A tyrosine on a beta strand, in the company of phenylalanines, prolines and lysines, marks the site addressed here on a peptidase A2 domain-containing protein from unclassified Candidatus Peregrinibacteria. The binder is a nanobody of 117 residues. All structures and outcomes are computed predictions, with nothing measured at the bench.

Target sequence: MIVFPYIEFLGLAEERVFRPMIPVTFKANGKIFKSYALIDSGADYSILPIEIAGKFKLDLASQPQYRILGAGGNSFTIYKSSVEIEHIIKKSGFREIKWKSIVFFAESGSTILLGQNGFLNRFKVILNGKNKEVEIAQ

Starting nanobody: QVQLVESGGGLVQAGDSLRLSCAASGRTFSIFEMGWFRQAPGKERERVASIEWKPGRTDYADSVKGRFTISRDNAKRTLYLQMNTLKPEDTAVYYCAAETQYGDDYWGQGTQVTVSS

In silico complex, binder last:
């Protein structure tokens, strides 16, 4: 079981706010991108910023696209990935977790989301808000 | 596109402390993680400590836990290693390293740390 601490941010009133974000390496077409991703049980799918599709040299022109409503009431377009994206979660002293999944690329937003389909449906994930820890079973 | 320059190495006695610095320059905005590695004569290079550029999560080799502290100053683009309670076994060339979000690795030239008994 891999354990990651929540990530601290300053809230709107400069109070301490903790979010369940974990480090993930994404890989496709021999290219990689490393970033923290937010675990989001309210997301049906994992969502990456569309700029990352360009880094992976993915052609999204013929892919299904969808309009979705964001938290602020703005709508934006997402594109289904043309290939499965490799996901790698690793921490020193723990066995690496690696899997491939279809993701969606969003035209708006910079936050990477790990959603139900492609992450939460595959692993036992514990969001321990009291201890500020994410636990992921292999 | 990232340049790393170490400083602060030297000769000390067992039990002493040293602080290493690593100044980063160039296209540092893409750095994901930085770390200190060391290589003693006849041994493989080993990771000593690492720190993510954001949010600052750290990790240490077992041999240095409790004695060494890694830290960074993002405004100065500088990585530090505070080495306390030094042992002769800590004698090595110490290297600063950075990994970008895209998997590119950059290394400094190294600084010698020698701990006499």
């Amino acid at each position: 079981m891999i354990v990651f601490p929540y990530i601290e941010f300053l809230g709107l009133a400069e109070e301490r706010v903790f979010r369940p974000m974990i480090p993930v390496t994404f890989k496709a077409n021999g290219k990689i991108f490393k970033s923290y991703a937010l675990i989001d049980s309210g997301a049906d799918y994992s969502i990456l910023p569309i700029e990352i599709a360009g880094k992976f040299k993915l052609d999204l022109a013929s892919q299904p696209q969808y309009r979705i409503l964001g938290a602020g009431g703005n709508s934006f377009t997402i594109y289904k990935s043309s290939v499965e994206i490799e996901h790698i979660i690793k921490k020193s002293g723990f066995r690496e977790i690696k899997w491939k999944s279809i993701v969606f690329f969003a035209e708006s937003g910079s936050t990477i989301l790990l959603g139900q389909n492609g992450f939460l449906n595959r692993f036992k994930v514990i969001l321990n808000g009291k201890n500020k820890e994410v636990e992921i079973a292999q | 596109q990232v340049q790393l320059v170490e400083s602060g190495g030297g000769l000390v006695q067992a039990g002493d402390s040293l602080r290493l610095s690593c100044a980063a320059s160039g296209r540092t905005f893409s750095i994901f993680e930085m770390g200190w590695f060391r290589q003693a004569p006849g041994k493989e290079r080993e990771r000593v400590a690492s720190i993510e550029w954001k949010p600052g999560r750290t990790d240490y080799a077992d041999s240095v836990k409790g004695r060494f502290t890694i830290s960074r100053d993002n405004a100065k683009r500088t990585l530090y290693l505070q080495m306390n309670t030094l042992k002769p076994e800590d004698t090595a060339v110490y290297y600063c390293a950075a990994e970008t979000q895209y998997g590119d690795d950059y290394w400094g030239q190294g600084t010698q740390v020698t701990v006499s008994s």

That tyrosine is the target's Tyr36. From the binder's CDR1 loop, Phe32 lies across it and its neighbours Lys34 and Ser35. In CDR2, Glu52 and Arg57 hydrogen-bond to it, while Pro55 rests against it and target Ile7. The binder's Asp59 and framework Arg47 hydrogen-bond to target Ser92. In CDR3, Glu99 and Gln101 engage target Lys34, and Tyr102 leans on target Phe33 and Lys55. Each variant is made from, and compared with, the best design so far, called the current lead.

The first variant carries Q101Y in CDR3 and is predicted to be a far worse binder. Gln101 sits against target Phe33 and hydrogen-bonds to the backbone of Lys34 through both its main chain and its side chain. With tyrosine, the nanobody cannot be placed reliably, so there are no new contacts to inspect. A rigid ring may simply not fit where the slender amide does.

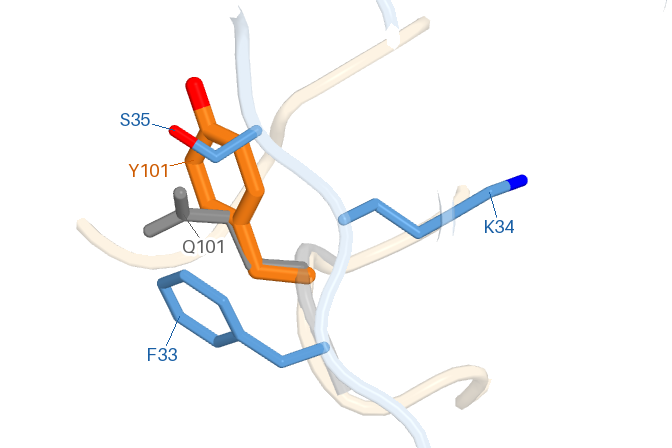
Q101Y, laid onto the earlier pose, with the old side chain gray, the new one orange, and target Phe33, Lys34 and Ser35 blue. The close-ups each come from a single predicted structure, whose polar contacts are dashed; the text counts only contacts that most of the models share.

With the starting design still the baseline, E99W and G103W together sharply lower predicted affinity. Glu99 forms a salt bridge with target Lys34, and Gly103 just grazes Ile32. The tryptophans remove that charge pairing and add considerable bulk to CDR3, and no dependable binding arrangement emerges. Either mutation could be responsible.

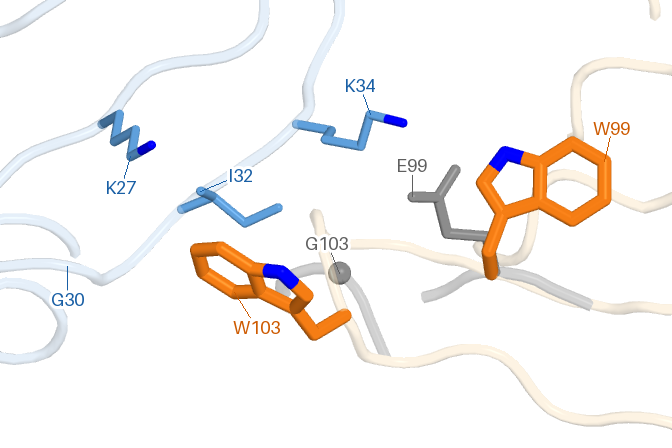
E99W and G103W, laid onto the earlier pose, near target Lys27, Gly30, Ile32 and Lys34.

If the binder takes R57W in CDR2, it is expected to bind more strongly. Arg57 touches target Phe4 and Pro5 and hydrogen-bonds to Tyr36, but holds its positive charge near Lys91. Tryptophan keeps Phe4 and Pro5 and extends to Ile7 and Pro23. Wider nonpolar coverage and relief from repulsion probably outweigh losing both that hydrogen bond and the packing of binder Glu52 against Tyr36. This variant becomes the current lead.

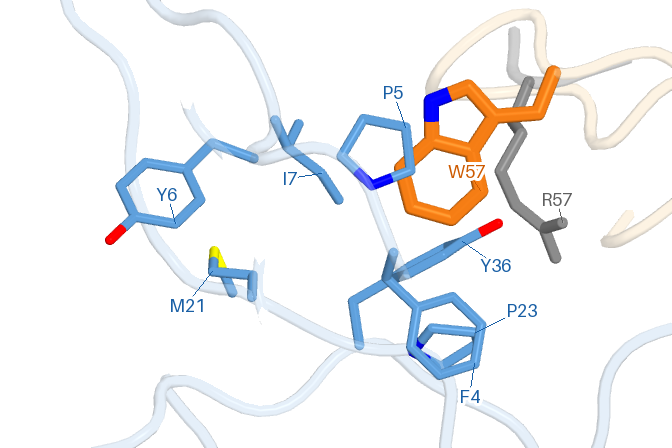
R57W among target Phe4, Pro5, Ile7, Pro23 and Tyr36.

Combining E52K with Q101I greatly weakens predicted binding. The first mutation reverses the charge of a residue that hydrogen-bonds to target Tyr36, and the second removes the amide that reaches the backbone of target Lys34. Both plausibly disrupt polar pairing, but the modelled complex is too uncertain to show how, and their effects cannot be separated.

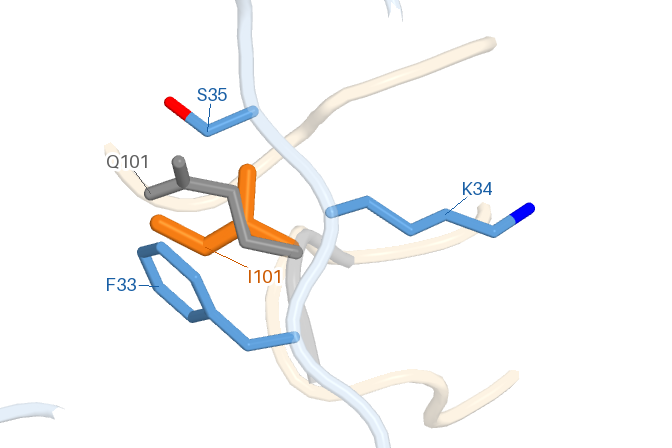
Q101I, laid onto the earlier pose, beside target Phe33, Lys34 and Ser35.

Next comes Q101M alone, a worse binder by prediction. Methionine preserves the contact with target Phe33 and the main-chain hydrogen bond to Lys34, but the side-chain hydrogen bond to that backbone disappears. Because methionine resembles glutamine in length and flexibility, this is a fairly clean comparison, and it suggests that the amide itself contributes.

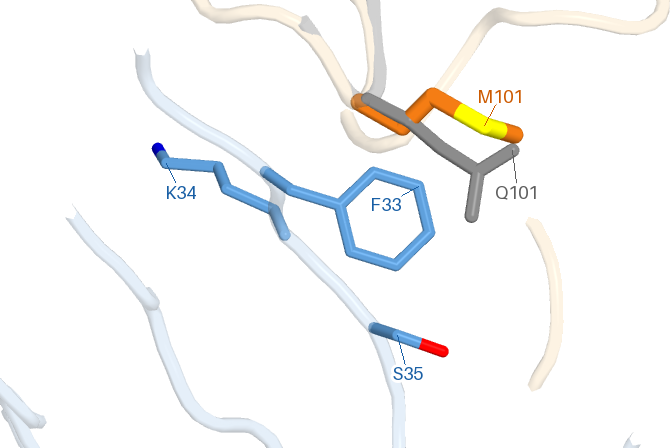
Q101M beside target Phe33, Lys34 and Ser35.

Relative to the current lead, W57F with E99S lowers computed affinity. The smaller ring of Phe57 retains target Pro5 and Ile7 but lets go of Phe4 and Pro23. Ser99 offers target Lys34 a hydrogen bond in place of glutamate's salt bridge and packing. Each position keeps a reduced version of its interaction, so both may share the cost.

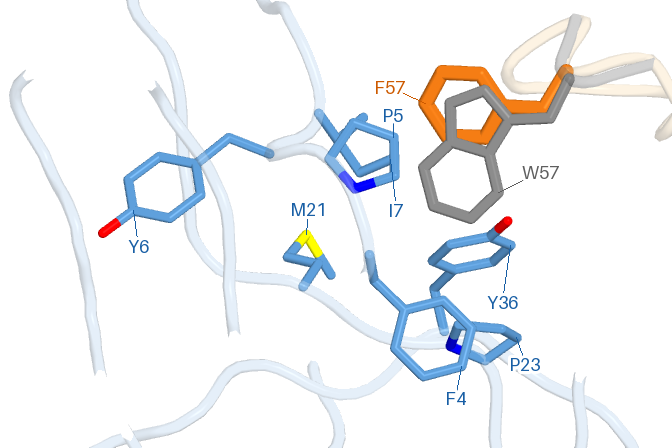
W57F with target Phe4, Pro5, Ile7 and Pro23.

Given K54F and Y102F, the nanobody is predicted to bind more tightly. Lys54, in CDR2, only brushes target Phe9 and Tyr36, whereas phenylalanine settles against both and against Ile7. Phe102 keeps the tyrosine's partners, target Phe33 and Lys55, and binder Gln101 gains packing on Lys34. An aromatic ring at 54 seems well matched to its nonpolar surroundings, although this variant alone cannot assign the credit. Both mutations enter the current lead.

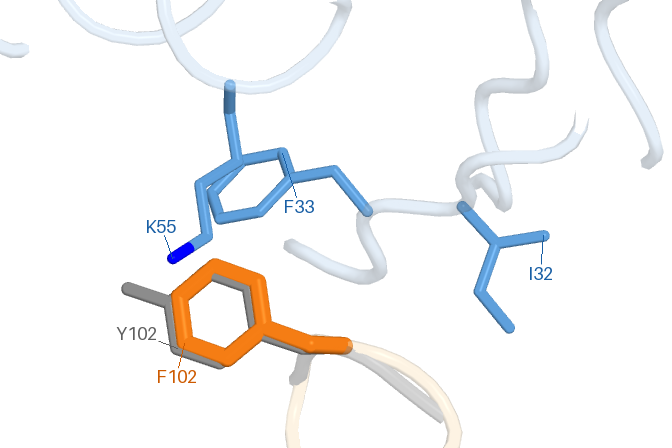
Y102F beside target Ile32, Phe33 and Lys55.

The pair F54V and P55F weakens modelled binding severely. Val54 reaches only target Tyr36, giving up Ile7 and Phe9, while Phe55 meets the same Ile7 and Tyr36 that proline already covers. Binder Gln101 also loses its packing on Lys34. Shifting the ring along the loop apparently sacrifices useful surface and adds bulk where it finds no new partner.

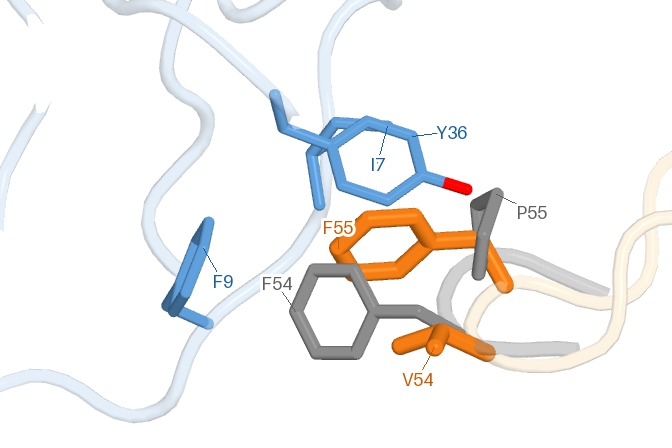
F54V and P55F with target Ile7, Phe9 and Tyr36.

E52L with P55V gives a design predicted to be a better binder. Leu52 trades glutamate's hydrogen bond to target Tyr36 for nonpolar contact with Pro23. Val55 keeps proline's partners, Ile7 and Tyr36, though binder Phe54 slips off Ile7. Burying a carboxylate costs it favorable interactions with water, so leucine may be easier to accommodate here, but valine could also help by changing the loop's flexibility. The current lead takes both mutations.

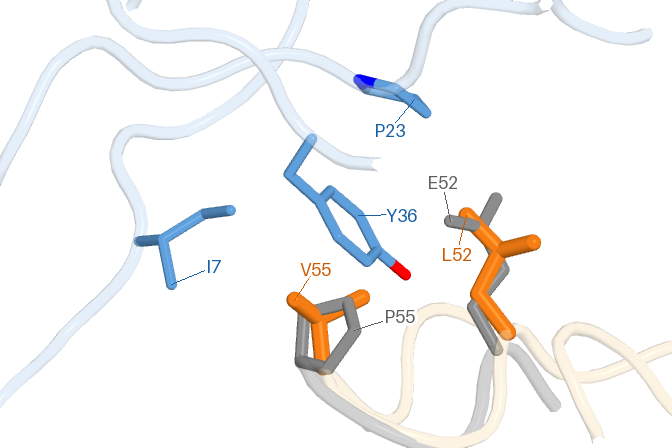
E52L and P55V with target Ile7, Pro23 and Tyr36.

Against this new baseline, W57I with F102V lowers predicted affinity by a wide margin. Ile57 holds only target Pro5 from the patch that tryptophan covers. Val102 merely skims Ile32 and Phe33, where phenylalanine rests on Phe33 and Lys55, and binder Phe54 loses target Phe9. Both replacements are hydrophobic, which suggests that reach and shape matter as well as greasiness.

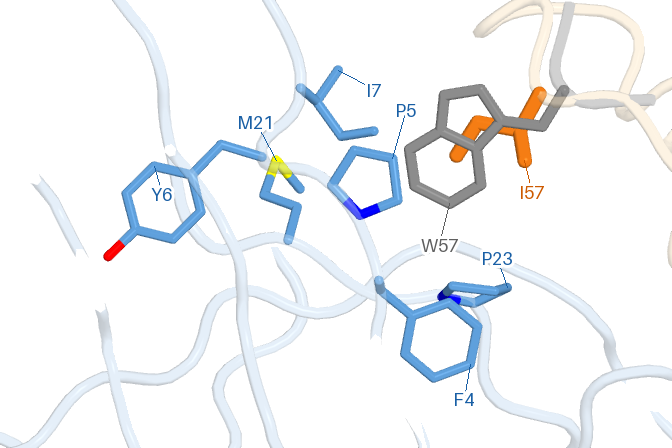
W57I with target Phe4, Pro5, Ile7 and Pro23.

If the only mutation is W57Y, the binder is expected to hold the target less strongly. Tyrosine touches target Pro5 and adds a hydrogen bond to its backbone, but no longer meets Phe4, Ile7 or Pro23. The new polar bond apparently does not repay the lost nonpolar coverage.

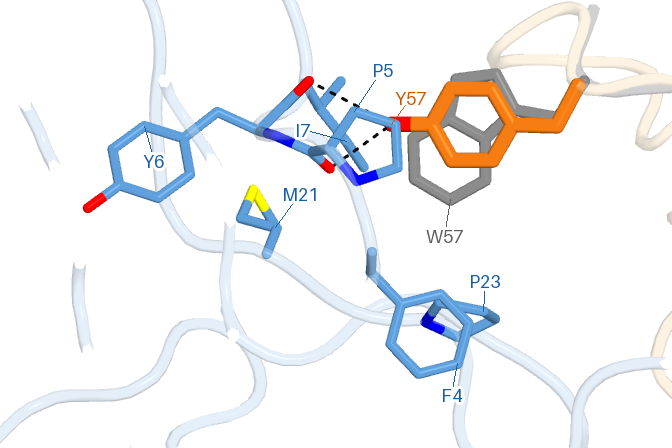
W57Y with target Phe4, Pro5, Ile7 and Pro23.

Together, F32N and F102L greatly weaken computed binding. In the current lead, Phe32 spans the target strand from Lys34 to Tyr36, and Phe102 lies against Phe33 and Lys55. Replacing these rings with a small polar amide and a branched aliphatic group leaves no trustworthy placement for the nanobody. Lost packing is a likely cause, though the pair does not reveal which position matters more.

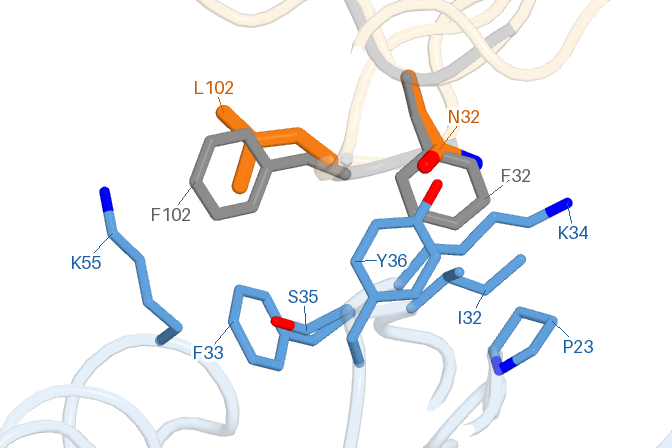
F32N and F102L, laid onto the earlier pose, with target Phe33, Lys34, Ser35, Tyr36 and Lys55.

G103M, in CDR3, yields a much worse binder in the prediction. Glycine hardly meets target Ile32, whereas methionine presses on both Ile32 and Lys34, and binder Glu99 loses its packing against Lys34. The contacts alone do not explain so large a drop. The added side chain may crowd the lysine, or the loop may need a backbone shape that glycine adopts most easily.

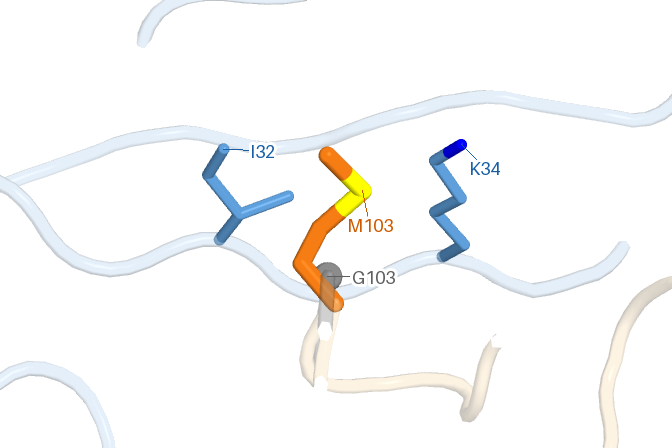
G103M beside target Ile32 and Lys34.

Compared with the current lead, W57G cuts predicted affinity steeply. Without a side chain, position 57 makes no lasting contact, giving up target Phe4, Pro5, Ile7 and Pro23. This supports the inference that the broad indole ring carries much of this side of the interface, though glycine may also loosen the loop.

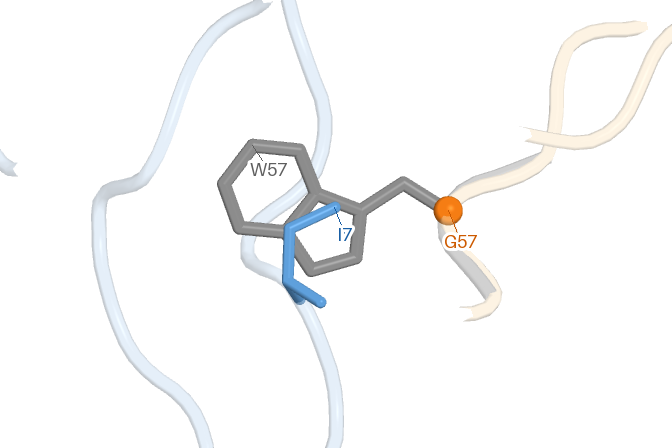
W57G near target Ile7, with the earlier binder laid onto the new pose.

If F102Y restores the original tyrosine, the nanobody is expected to bind about as strongly. Either ring lies against target Phe33 and Lys55, so the hydroxyl seems to matter little. This points to K54F as the likely source of the earlier gain it shares with Y102F. The current lead keeps Phe102.

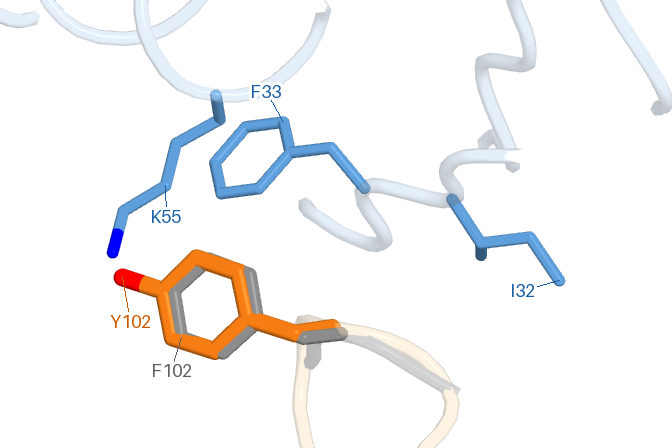
F102Y beside target Ile32, Phe33 and Lys55.

F32L on its own weakens predicted binding drastically. Phe32 covers target Lys34, Ser35 and Tyr36, and with leucine there the nanobody finds no convincing position. Since leucine is also hydrophobic, the flat, wide ring is probably what counts, and its loss could be enough to explain the earlier result with F32N.

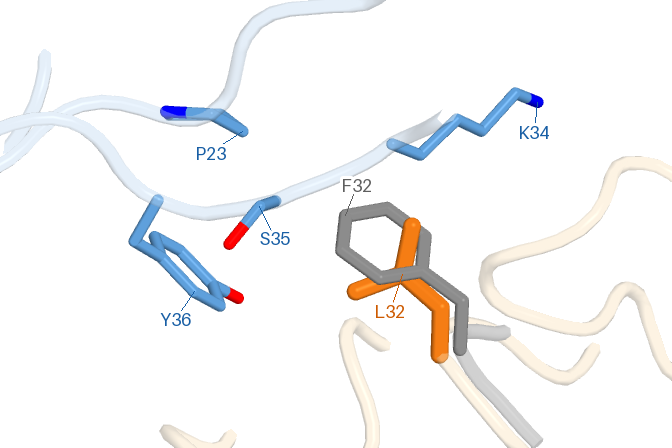
F32L, laid onto the earlier pose, with target Pro23, Lys34, Ser35 and Tyr36.

The best design overall carries E52L, K54F, P55V, R57W and Y102F. It is predicted to bind far better than the starting nanobody, and its interface is modelled with confidence.

Final nanobody: QVQLVESGGGLVQAGDSLRLSCAASGRTFSIFEMGWFRQAPGKERERVASILWFVGWTDYADSVKGRFTISRDNAKRTLYLQMNTLKPEDTAVYYCAAETQFGDDYWGQGTQVTVSS

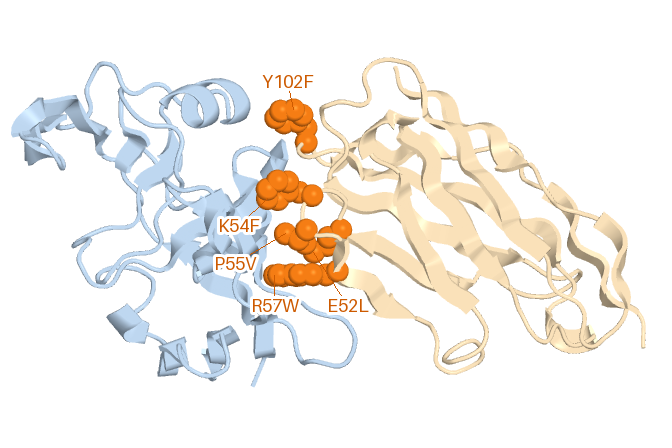
The final complex, with the target pale blue, the binder pale orange, and the side chains that differ from the start as orange spheres.

For this target, the predictions favor a largely nonpolar CDR2. Tryptophan at binder position 57 spans target Phe4, Pro5, Ile7 and Pro23, and no alternative tried there matches its reach. Phenylalanine at 54 meets target Phe9 and Tyr36. Leucine at 52 and valine at 55, favored as a pair, lie against Pro23, Ile7 and Tyr36. Binder Asp59 keeps its hydrogen bond to target Ser92, although no variant tests its worth.

Along the target strand from Phe33 to Tyr36, the predictions favor preserving the original chemistry. That means phenylalanine at binder position 32, glutamine at 101 to bond with the strand's backbone, and phenylalanine or tyrosine at 102. Glycine appears to suit 103, as does glutamate at 99 opposite target Lys34, though 99 is only ever changed alongside another position. They disfavor shrinking the aromatic side chains, removing the amide at 101, and adding bulk to CDR3 near Lys34, even when that bulk makes new contacts.